The target was YlxR domain-containing protein, and the binder was a 66-residue minibinder.

Target sequence: MDPVRTCIGCRSRAPRSSLLRVVAQQSRVLADTSAVLPGRGAWLHPTLECLRLAQRRRAFGRALRVTGELDTSDLENRLNG

Starting binder sequence: HRRAIQNAIDNTQEMRDTNVIYIEELEELIRSGGDSRKLKAMISILERIDDILDAIVRILKIIKNQ

The two are predicted to dock like this:
Amino acid sequence: MDPVRTCIGCRSRAPRSSLLRVVAQQSRVLADTSAVLPGRGAWLHPTLECLRLAQRRRAFGRALRVTGELDTSDLENRLNG
Amino acid sequence: HRRAIQNAIDNTQEMRDTNVIYIEELEELIRSGGDSRKLKAMISILERIDDILDAIVRILKIIKNQ
């Protein structure tokens, strides 16, 4: 059975294999493509649409349990390519 | 029995996803003028529940790797 997680952008349930894990480190949101980085993670469809939704809802801070501003530019650049 | 432990991990993680959705819905109610004191208390409880679920996942992963 393929595990199901929920995208923090669109709030849709999806197979974990279709989602990108992200973590917060030093006030930055990093893509964890191998799902190996330590810490609390969240899952996101790897699309600019879901990135924008998560940014608008400020979902990264809530899901990753980080107060203050989070820099999503590395993630945005990765998905814009 | 690694499969059974992995199923427990997966189920626990899905519960955490649902918990995050509940928190987001409560935050939306606060923004639309709901009773913010009660709603914030409910959010705090849901955050404590997530702390417990996180600990359960960490323990299950240790057991799985034995």
């Amino acid at each position: 059975m393929d595990p199901v997680r929920t995208c923090i952008g669109c709030r849709s349930r999806a197979p974990r294999s279709s989602l990108l894990r992200v973590v917060a480190q030093q006030s930055r949101v990093l893509a964890d493509t191998s799902a190996v980085l330590p810490g609390r993670g969240a899952w996101l469809h790897p699309t600019l649409e879901c990135l924008r939704l998560a940014q608008r809802r400020r979902a990264f801070g809530r899901a990753l349990r980080v107060t203050g501003e989070l820099d999503t530019s590395d993630l945005e650049n990765r998905l814009n390519g | 029995h690694r499969r059974a432990i992995q199923n427990a991990i997966d189920n626990t993680q899905e519960m955490r996803d649902t918990n995050v959705i509940y928190i987001e819905e409560l935050e939306e109610l606060i923004r639309s003028g709901g009773d913010s004191r009660k709603l914030k208390a409910m959010i705090s409880i849901l955050e404590r529940i997530d702390d417990i679920l996180d600990a359960i996942v960490r323990i299950l992963k240790i057991i799985k790797n034995q």

Every structure and every binding effect discussed here was computed, not measured in a laboratory.

The first design tested D10H, in the binder's first helix. In the starting binder, Asp10 packed against Pro3 of the target and formed a salt bridge with the target's Arg16. The mutation exchanged a small acid for a larger imidazole ring that is mostly neutral near physiological pH. The design ranked worse than the starting binder, which remained the working design. The model gave no dependable placement for His10, so its contacts could not be read. A likely reason is the loss of a full negative charge beside a target arginine.

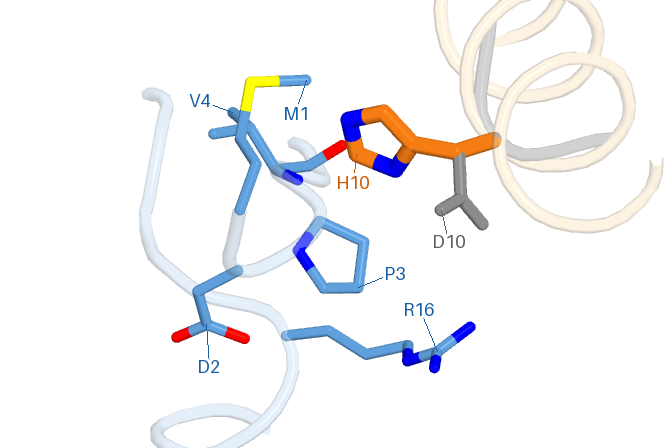
Close-up of D10H laid onto the earlier design's pose, with the old side chain in gray, the new one in orange and target residues Met1, Asp2, Pro3, Val4 and Arg16 in blue. Throughout, dashed lines are the polar contacts of just the one model drawn; only those that persist from model to model count as bonds in the text.

The next design carried E24W, further along the same helix. Glu24 of the binder lay against the target's Arg11 and paired with it in a salt bridge. Tryptophan replaced that acid with a large, flat aromatic side chain. In silico, the design underperformed the starting binder, and the mutation was dropped. Trp24 had no reliably modelled position. The result may reflect the loss of the acid, the bulk of the indole or both; this design alone could not separate them.

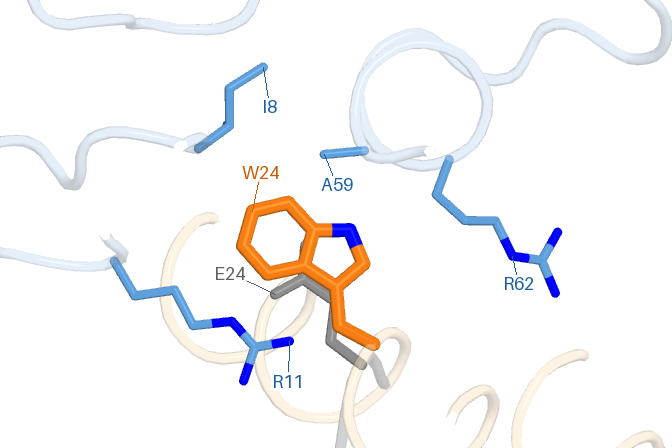
Close-up of E24W, with target residues Ile8, Arg11, Ala59 and Arg62.

E27D came next, still in the first helix. Glu27 of the binder packed on Arg62, in a helix of the target, and formed a salt bridge with it. Aspartate has the same charge on a side chain one carbon shorter. The mutation was predicted to strengthen binding, and the design carrying it became the working design. Asp27 kept the salt bridge with Arg62. Nearby, binder Ile21 now packed on the target's Arg11, while binder Glu24 shifted its packing from Arg11 to Ala59. Keeping the charge was probably important, but the contacts did not clearly show why the shorter acid ranked better.

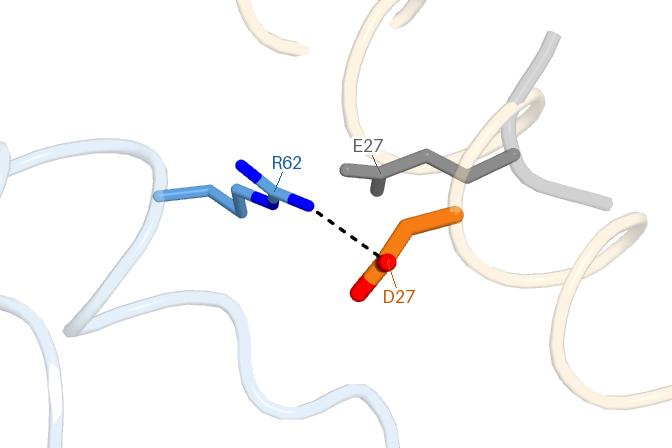
Close-up of E27D beside Arg62 of the target.

S44A moved to the binder's second helix. Ser44 had no steady contact with the target, so the mutation removed a hydroxyl group from a position away from the interface. Predicted affinity was essentially unchanged, and the working design stayed as it was. Ala44 made no steady target contact either. The simplest inference is that a small change outside the interface had little to act on.

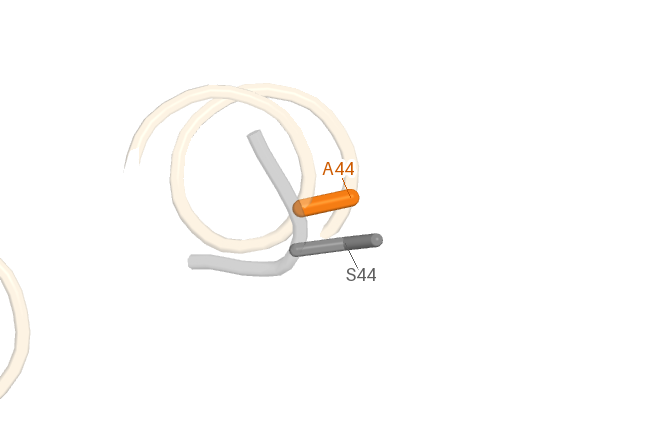
Close-up of S44A, where no target residue is close enough to be drawn.

In the first helix again, E14Q kept the approximate size of the side chain but removed its charge. Glu14 of the binder packed on Val4 and formed a salt bridge with Arg13, both in strands of the target. This design ranked level with the working design and was not carried forward. Gln14 still packed on Val4, but the salt bridge to Arg13 was gone. The modelled interface apparently tolerated losing this one charge when a polar side chain of similar size took its place.

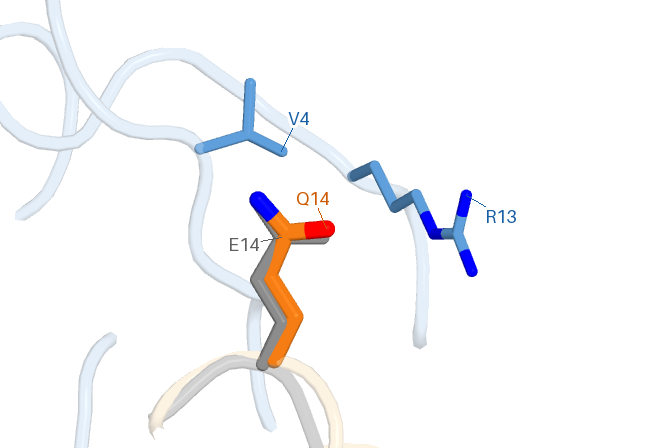
Close-up of E14Q, with target residues Val4 and Arg13.

D17E made the reverse of the earlier change at position 27, lengthening an acid by one carbon. Asp17 of the binder was closely engaged: it packed on the target's Arg5 and Thr6, formed a salt bridge with Arg5, and used its side chain to hydrogen-bond to the backbone of Thr6. The mutation was predicted to diminish binding severely, so Asp17 was retained. No trustworthy position emerged for Glu17. Since the charge was unchanged, the extra length is the likeliest problem at a site where aspartate made several contacts at once.

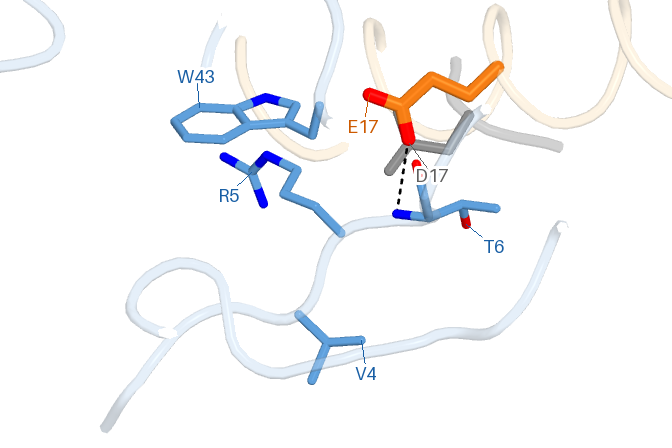
Close-up of D17E, with target residues Val4, Arg5, Thr6 and Trp43.

D27N returned to the residue introduced by E27D. Asp27 held a salt bridge with the target's Arg62, and asparagine offered nearly the same size and shape without the negative charge. The design ranked far worse than the working design, and Asp27 stayed. The modelled placement of Asn27 was too uncertain to interpret. With size almost constant, the lost charge is the natural suspect, in keeping with the better ranking of aspartate, which had preserved it.

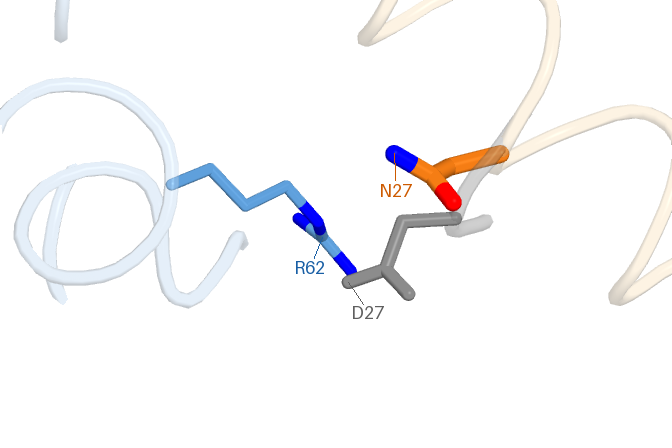
Close-up of D27N beside Arg62 of the target.

E14V then put a branched hydrophobic residue at position 14, where the working design's Glu14 packed on target Val4 and paired with target Arg13. Valine could in principle favor the first of these neighbors, but not the second. In silico, the design underperformed, and Glu14 was kept. Val14 had only marginal contact with Val4 and Arg13. Elsewhere, binder Asp17 gained a hydrogen bond to Thr6, and binder Thr18 gained one to Arg13, yet neither was enough to rescue the ranking. Valine is shorter than glutamate or glutamine and cannot offer their polar end, which may explain why glutamine was tolerated here and valine was not.

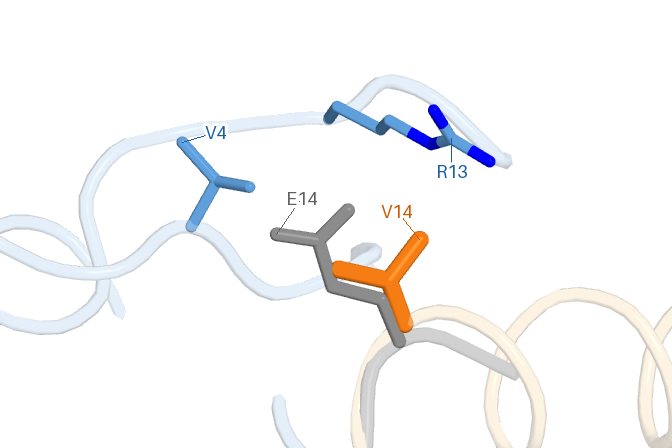
Close-up of E14V, with target residues Val4 and Arg13.

Q13M tested a neighboring position. Gln13 of the binder packed on the target's Arg5, and methionine replaced its amide with a flexible, nonpolar side chain of similar length. The computed ranking was about the same, so the working design did not change. Met13 also packed on Arg5. It seems that the contact depended more on having a side chain of suitable length than on the amide itself.

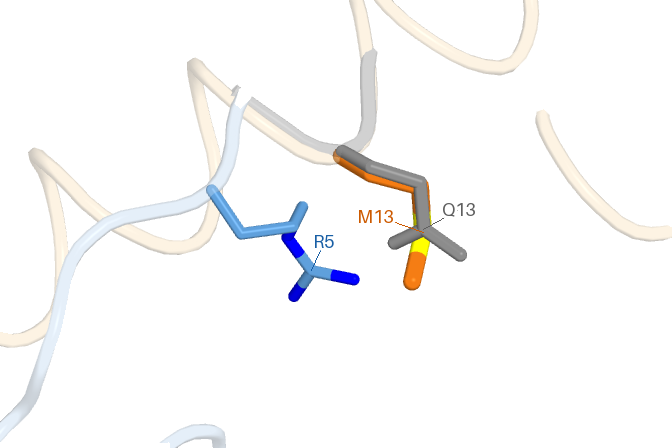
Close-up of Q13M beside Arg5 of the target.

E14R reversed the charge at position 14. The glutamate there packed on the target's Val4 and formed a salt bridge with its Arg13; arginine brought a long, positively charged side chain instead. Predicted affinity decreased sharply, and the mutation was rejected. The model could not place Arg14 with confidence. Repulsion between this new positive charge and the target's Arg13 is a plausible cause. It also fits the glutamine result: losing the negative charge was tolerated, whereas reversing it was not.

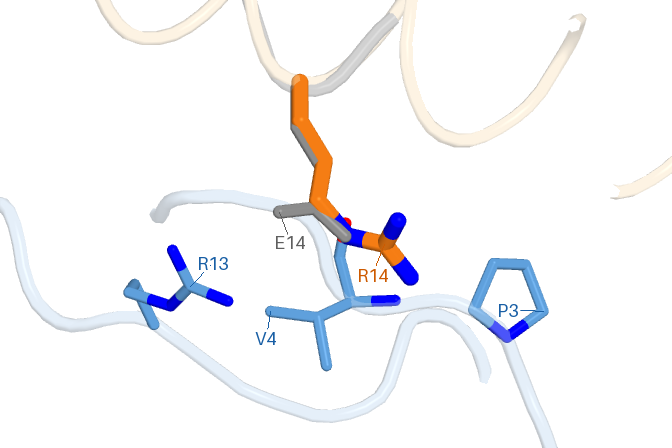
Close-up of E14R laid onto the earlier design's pose, with target residues Pro3, Val4 and Arg13.

Q13E gave position 13 a negative charge at almost unchanged size. In the working design, Gln13 packed on the target's Arg5 without a salt bridge. The new design performed on a par with the working design in silico, and Gln13 stayed. Glu13 did form a salt bridge with Arg5 while still packing on it. Binder Glu24 also gained a salt bridge with the target's Arg57, but binder Ile21 lost its packing on Arg11. These offsetting changes may account for the flat result, a reminder that an added salt bridge does not guarantee a better prediction.

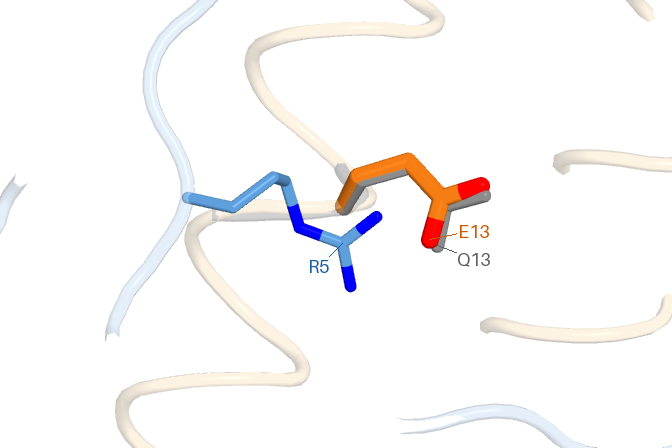
Close-up of Q13E beside Arg5 of the target.

R31E reversed a charge near the end of the first helix. Arg31 of the binder packed on the target's Arg58, even though the two carry like charges. On charge alone, glutamate might look like an obvious replacement. The design nevertheless ranked worse, and Arg31 was kept. Glu31 had no dependable pose, so the available contacts did not explain the loss. Simple charge matching was evidently not a sufficient guide at this position.

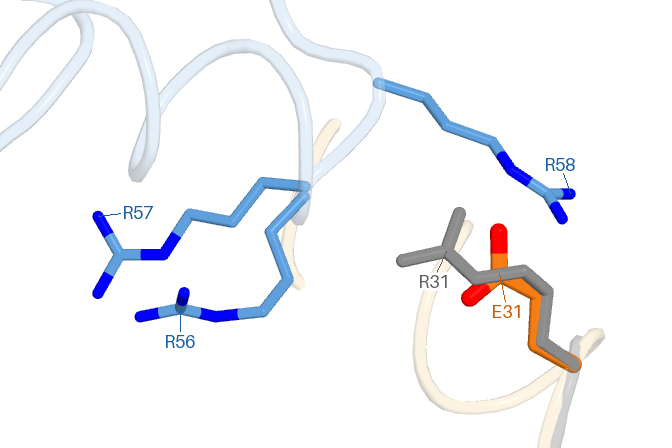
Close-up of R31E laid onto the earlier design's pose, with target residues Arg56, Arg57 and Arg58.

E24I revisited position 24, this time with a medium-sized, branched hydrophobic residue. In the working design, Glu24 formed a salt bridge with the target's Arg11 and packed on its Ala59. The mutation gave up the first contact outright. It was predicted to boost binding by a large margin, and the design with E24I became the new working design, still carrying E27D. Ile24 packed on the target's Arg57 and Ala59. Binder Ile21 gained packing on Thr6, while binder Glu28 exchanged its salt bridge with Arg11 for packing on Arg57. The likely gain was nonpolar contact with Ala59 and the carbon-rich part of Arg57. Tryptophan had ranked worse here, so hydrophobicity alone was not enough, although that design still had Glu27.

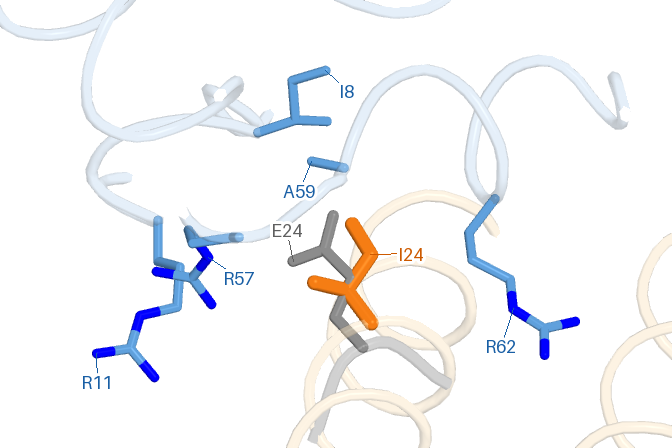
Close-up of E24I, with target residues Ile8, Arg11, Arg57, Ala59 and Arg62.

I21V shortened a neighboring hydrophobic side chain by one carbon. Ile21 of the binder packed on Thr6 and Arg11 in the target's strands. Predicted affinity held steady, and isoleucine remained in the working design. Val21 kept its packing on Arg11 but no longer packed on Thr6. Both residues are branched and nonpolar, so the change was probably too mild to alter the prediction much.

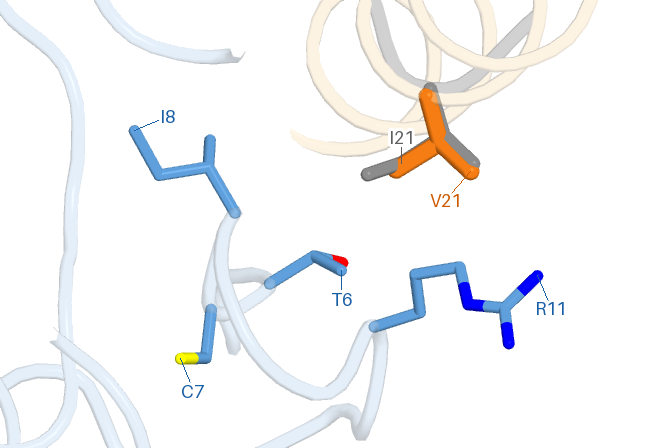
Close-up of I21V, with target residues Thr6, Cys7, Ile8 and Arg11.

I24S asked what a small polar side chain would do at position 24, where Ile24 now packed on the target's Arg57 and Ala59. The design was predicted to bind less well than the working design, and Ile24 stayed. Ser24 formed a hydrogen bond to the target's Arg11 but lost the packing on Arg57 and Ala59. Around it, binder Glu28 gained a salt bridge with Arg11 as binder Glu25 lost one. The new polar contacts apparently did not make up for the missing hydrophobic surface.

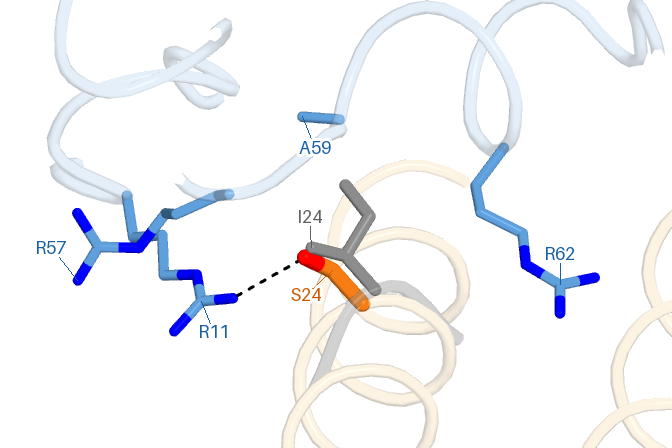
Close-up of I24S, with target residues Arg11, Arg57, Ala59 and Arg62.

E47K reversed a charge in the second helix. Glu47 of the binder formed a salt bridge with the target's Arg62, packed on Arg65, and used its own backbone to hydrogen-bond to Arg65. Lysine kept a long side chain but made it positive. The design ranked worse, and Glu47 was retained. Lys47 still packed on Arg65, and the backbone hydrogen bond survived, but the new positive charge sat near that of Arg62. Binder Glu25 gained a salt bridge with Arg57, without restoring the ranking. Like-charge repulsion in place of attraction is the probable reason.

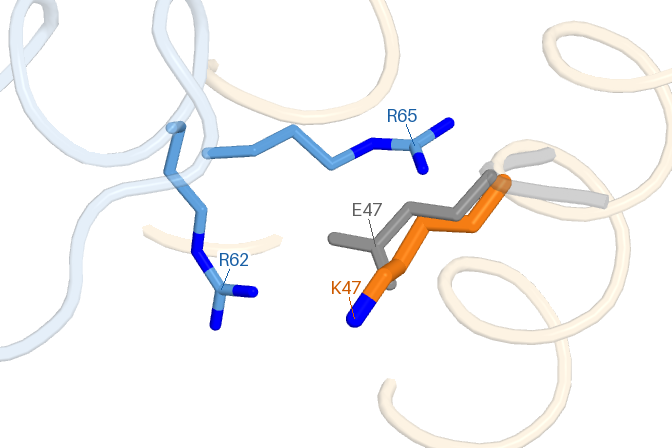
Close-up of E47K, with target residues Arg62 and Arg65.

D51L, also in the second helix, exchanged an acid for a larger hydrophobic residue. Asp51 of the binder formed salt bridges with Arg40 and Arg65, both in loops of the target. The mutation was predicted to weaken binding and was not adopted. Leu51 made no steady contact with the target. Binder Arg48 no longer sat close to Arg65, but removing that like-charge approach did not compensate. The simplest explanation is that leucine could not replace the two charge pairs.

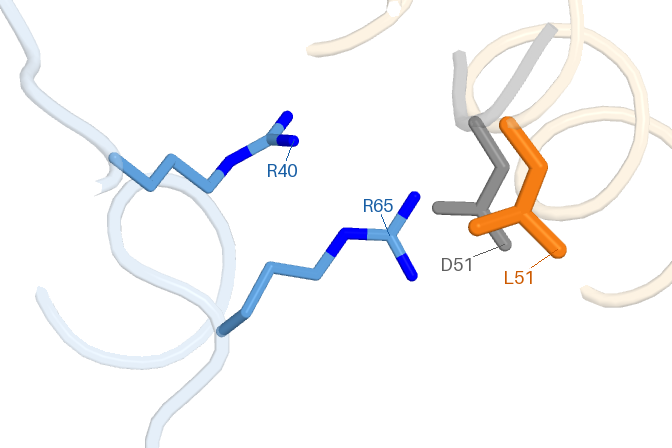
Close-up of D51L, with target residues Arg40 and Arg65.

I23A trimmed a hydrophobic side chain in the first helix. Ile23 of the binder packed on the target's Arg62, and alanine left only a single methyl group there. The design ranked about equal to the working design, which was kept. Ala23 still packed on Arg62. Binder Ile24 gained packing on that arginine, while binder Asp27 lost its own. Redistribution of contacts around Arg62 may have cushioned the loss of size.

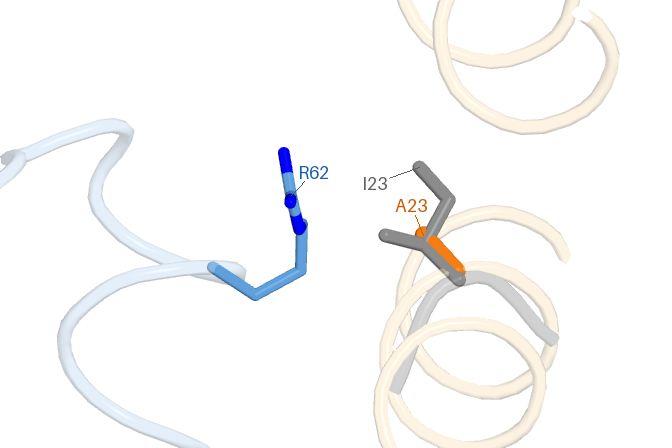
Close-up of I23A beside Arg62 of the target.

E28P placed a proline within the first helix. Glu28 of the binder packed on the target's Arg57 and formed a salt bridge with it. Proline removed the charge and also introduced a residue that fits poorly in the middle of a helix. The design underperformed in silico, leaving the working design unchanged. Pro28 made no steady target contact, and the hydrogen bond from binder Arg31 to the backbone of Arg57 disappeared as well. Loss of the acid and disturbance of the helix are both reasonable causes, and this mutation could not distinguish them.

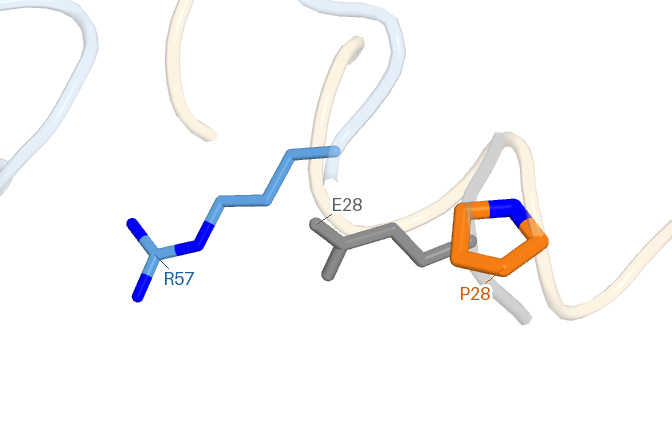
Close-up of E28P beside Arg57 of the target.

The best design overall was therefore the one carrying E24I/E27D, which ranked far better than the starting binder in the predictions.

Final binder sequence: HRRAIQNAIDNTQEMRDTNVIYIIELDELIRSGGDSRKLKAMISILERIDDILDAIVRILKIIKNQ

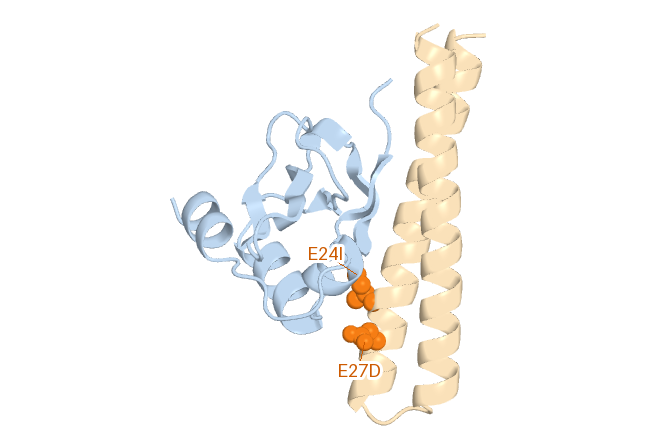
The whole final complex, with the target in pale blue, the binder in pale orange and the side chains that differ from the start shown as orange spheres.

The predictions favor a binder whose acids meet this target's many arginines, with hydrophobic contact between them. In the first helix, Asp17 and Asp27 deserved the most protection. Position 17 favored aspartate over the longer glutamate, while position 27 favored aspartate over glutamate and strongly disfavored neutral asparagine. Asp10 was also preferred to histidine. In the second helix, Glu47 and Asp51 faced Arg62, Arg65 and Arg40 of the target, and the replacements tried, lysine and leucine respectively, ranked worse. Asp50 also formed salt bridges with Arg40 and Arg65, but it was never varied, so its importance remains an inference.

Position 24 called for something different: a medium-sized hydrophobic residue against Arg57 and Ala59. Isoleucine ranked far better than glutamate, and serine lost ground. Tryptophan also ranked worse, though it was tested before E27D was in place. Other positions were more forgiving. Position 13 accepted glutamine, methionine or glutamate, position 21 accepted isoleucine or valine, and position 23 accepted isoleucine or alanine. Position 14 accepted glutamate or glutamine, but not valine or arginine.

What to avoid follows from these comparisons. New positive charges at positions 14 and 47 were unfavorable, and proline at position 28 was too. Yet charge counting had limits: Arg31 outranked glutamate despite lying near a target arginine, and the added salt bridge at position 13 brought no predicted gain. For this target, the predictions favor keeping well-placed acids, filling the position 24 contact with isoleucine, and judging each further charge by its own surroundings.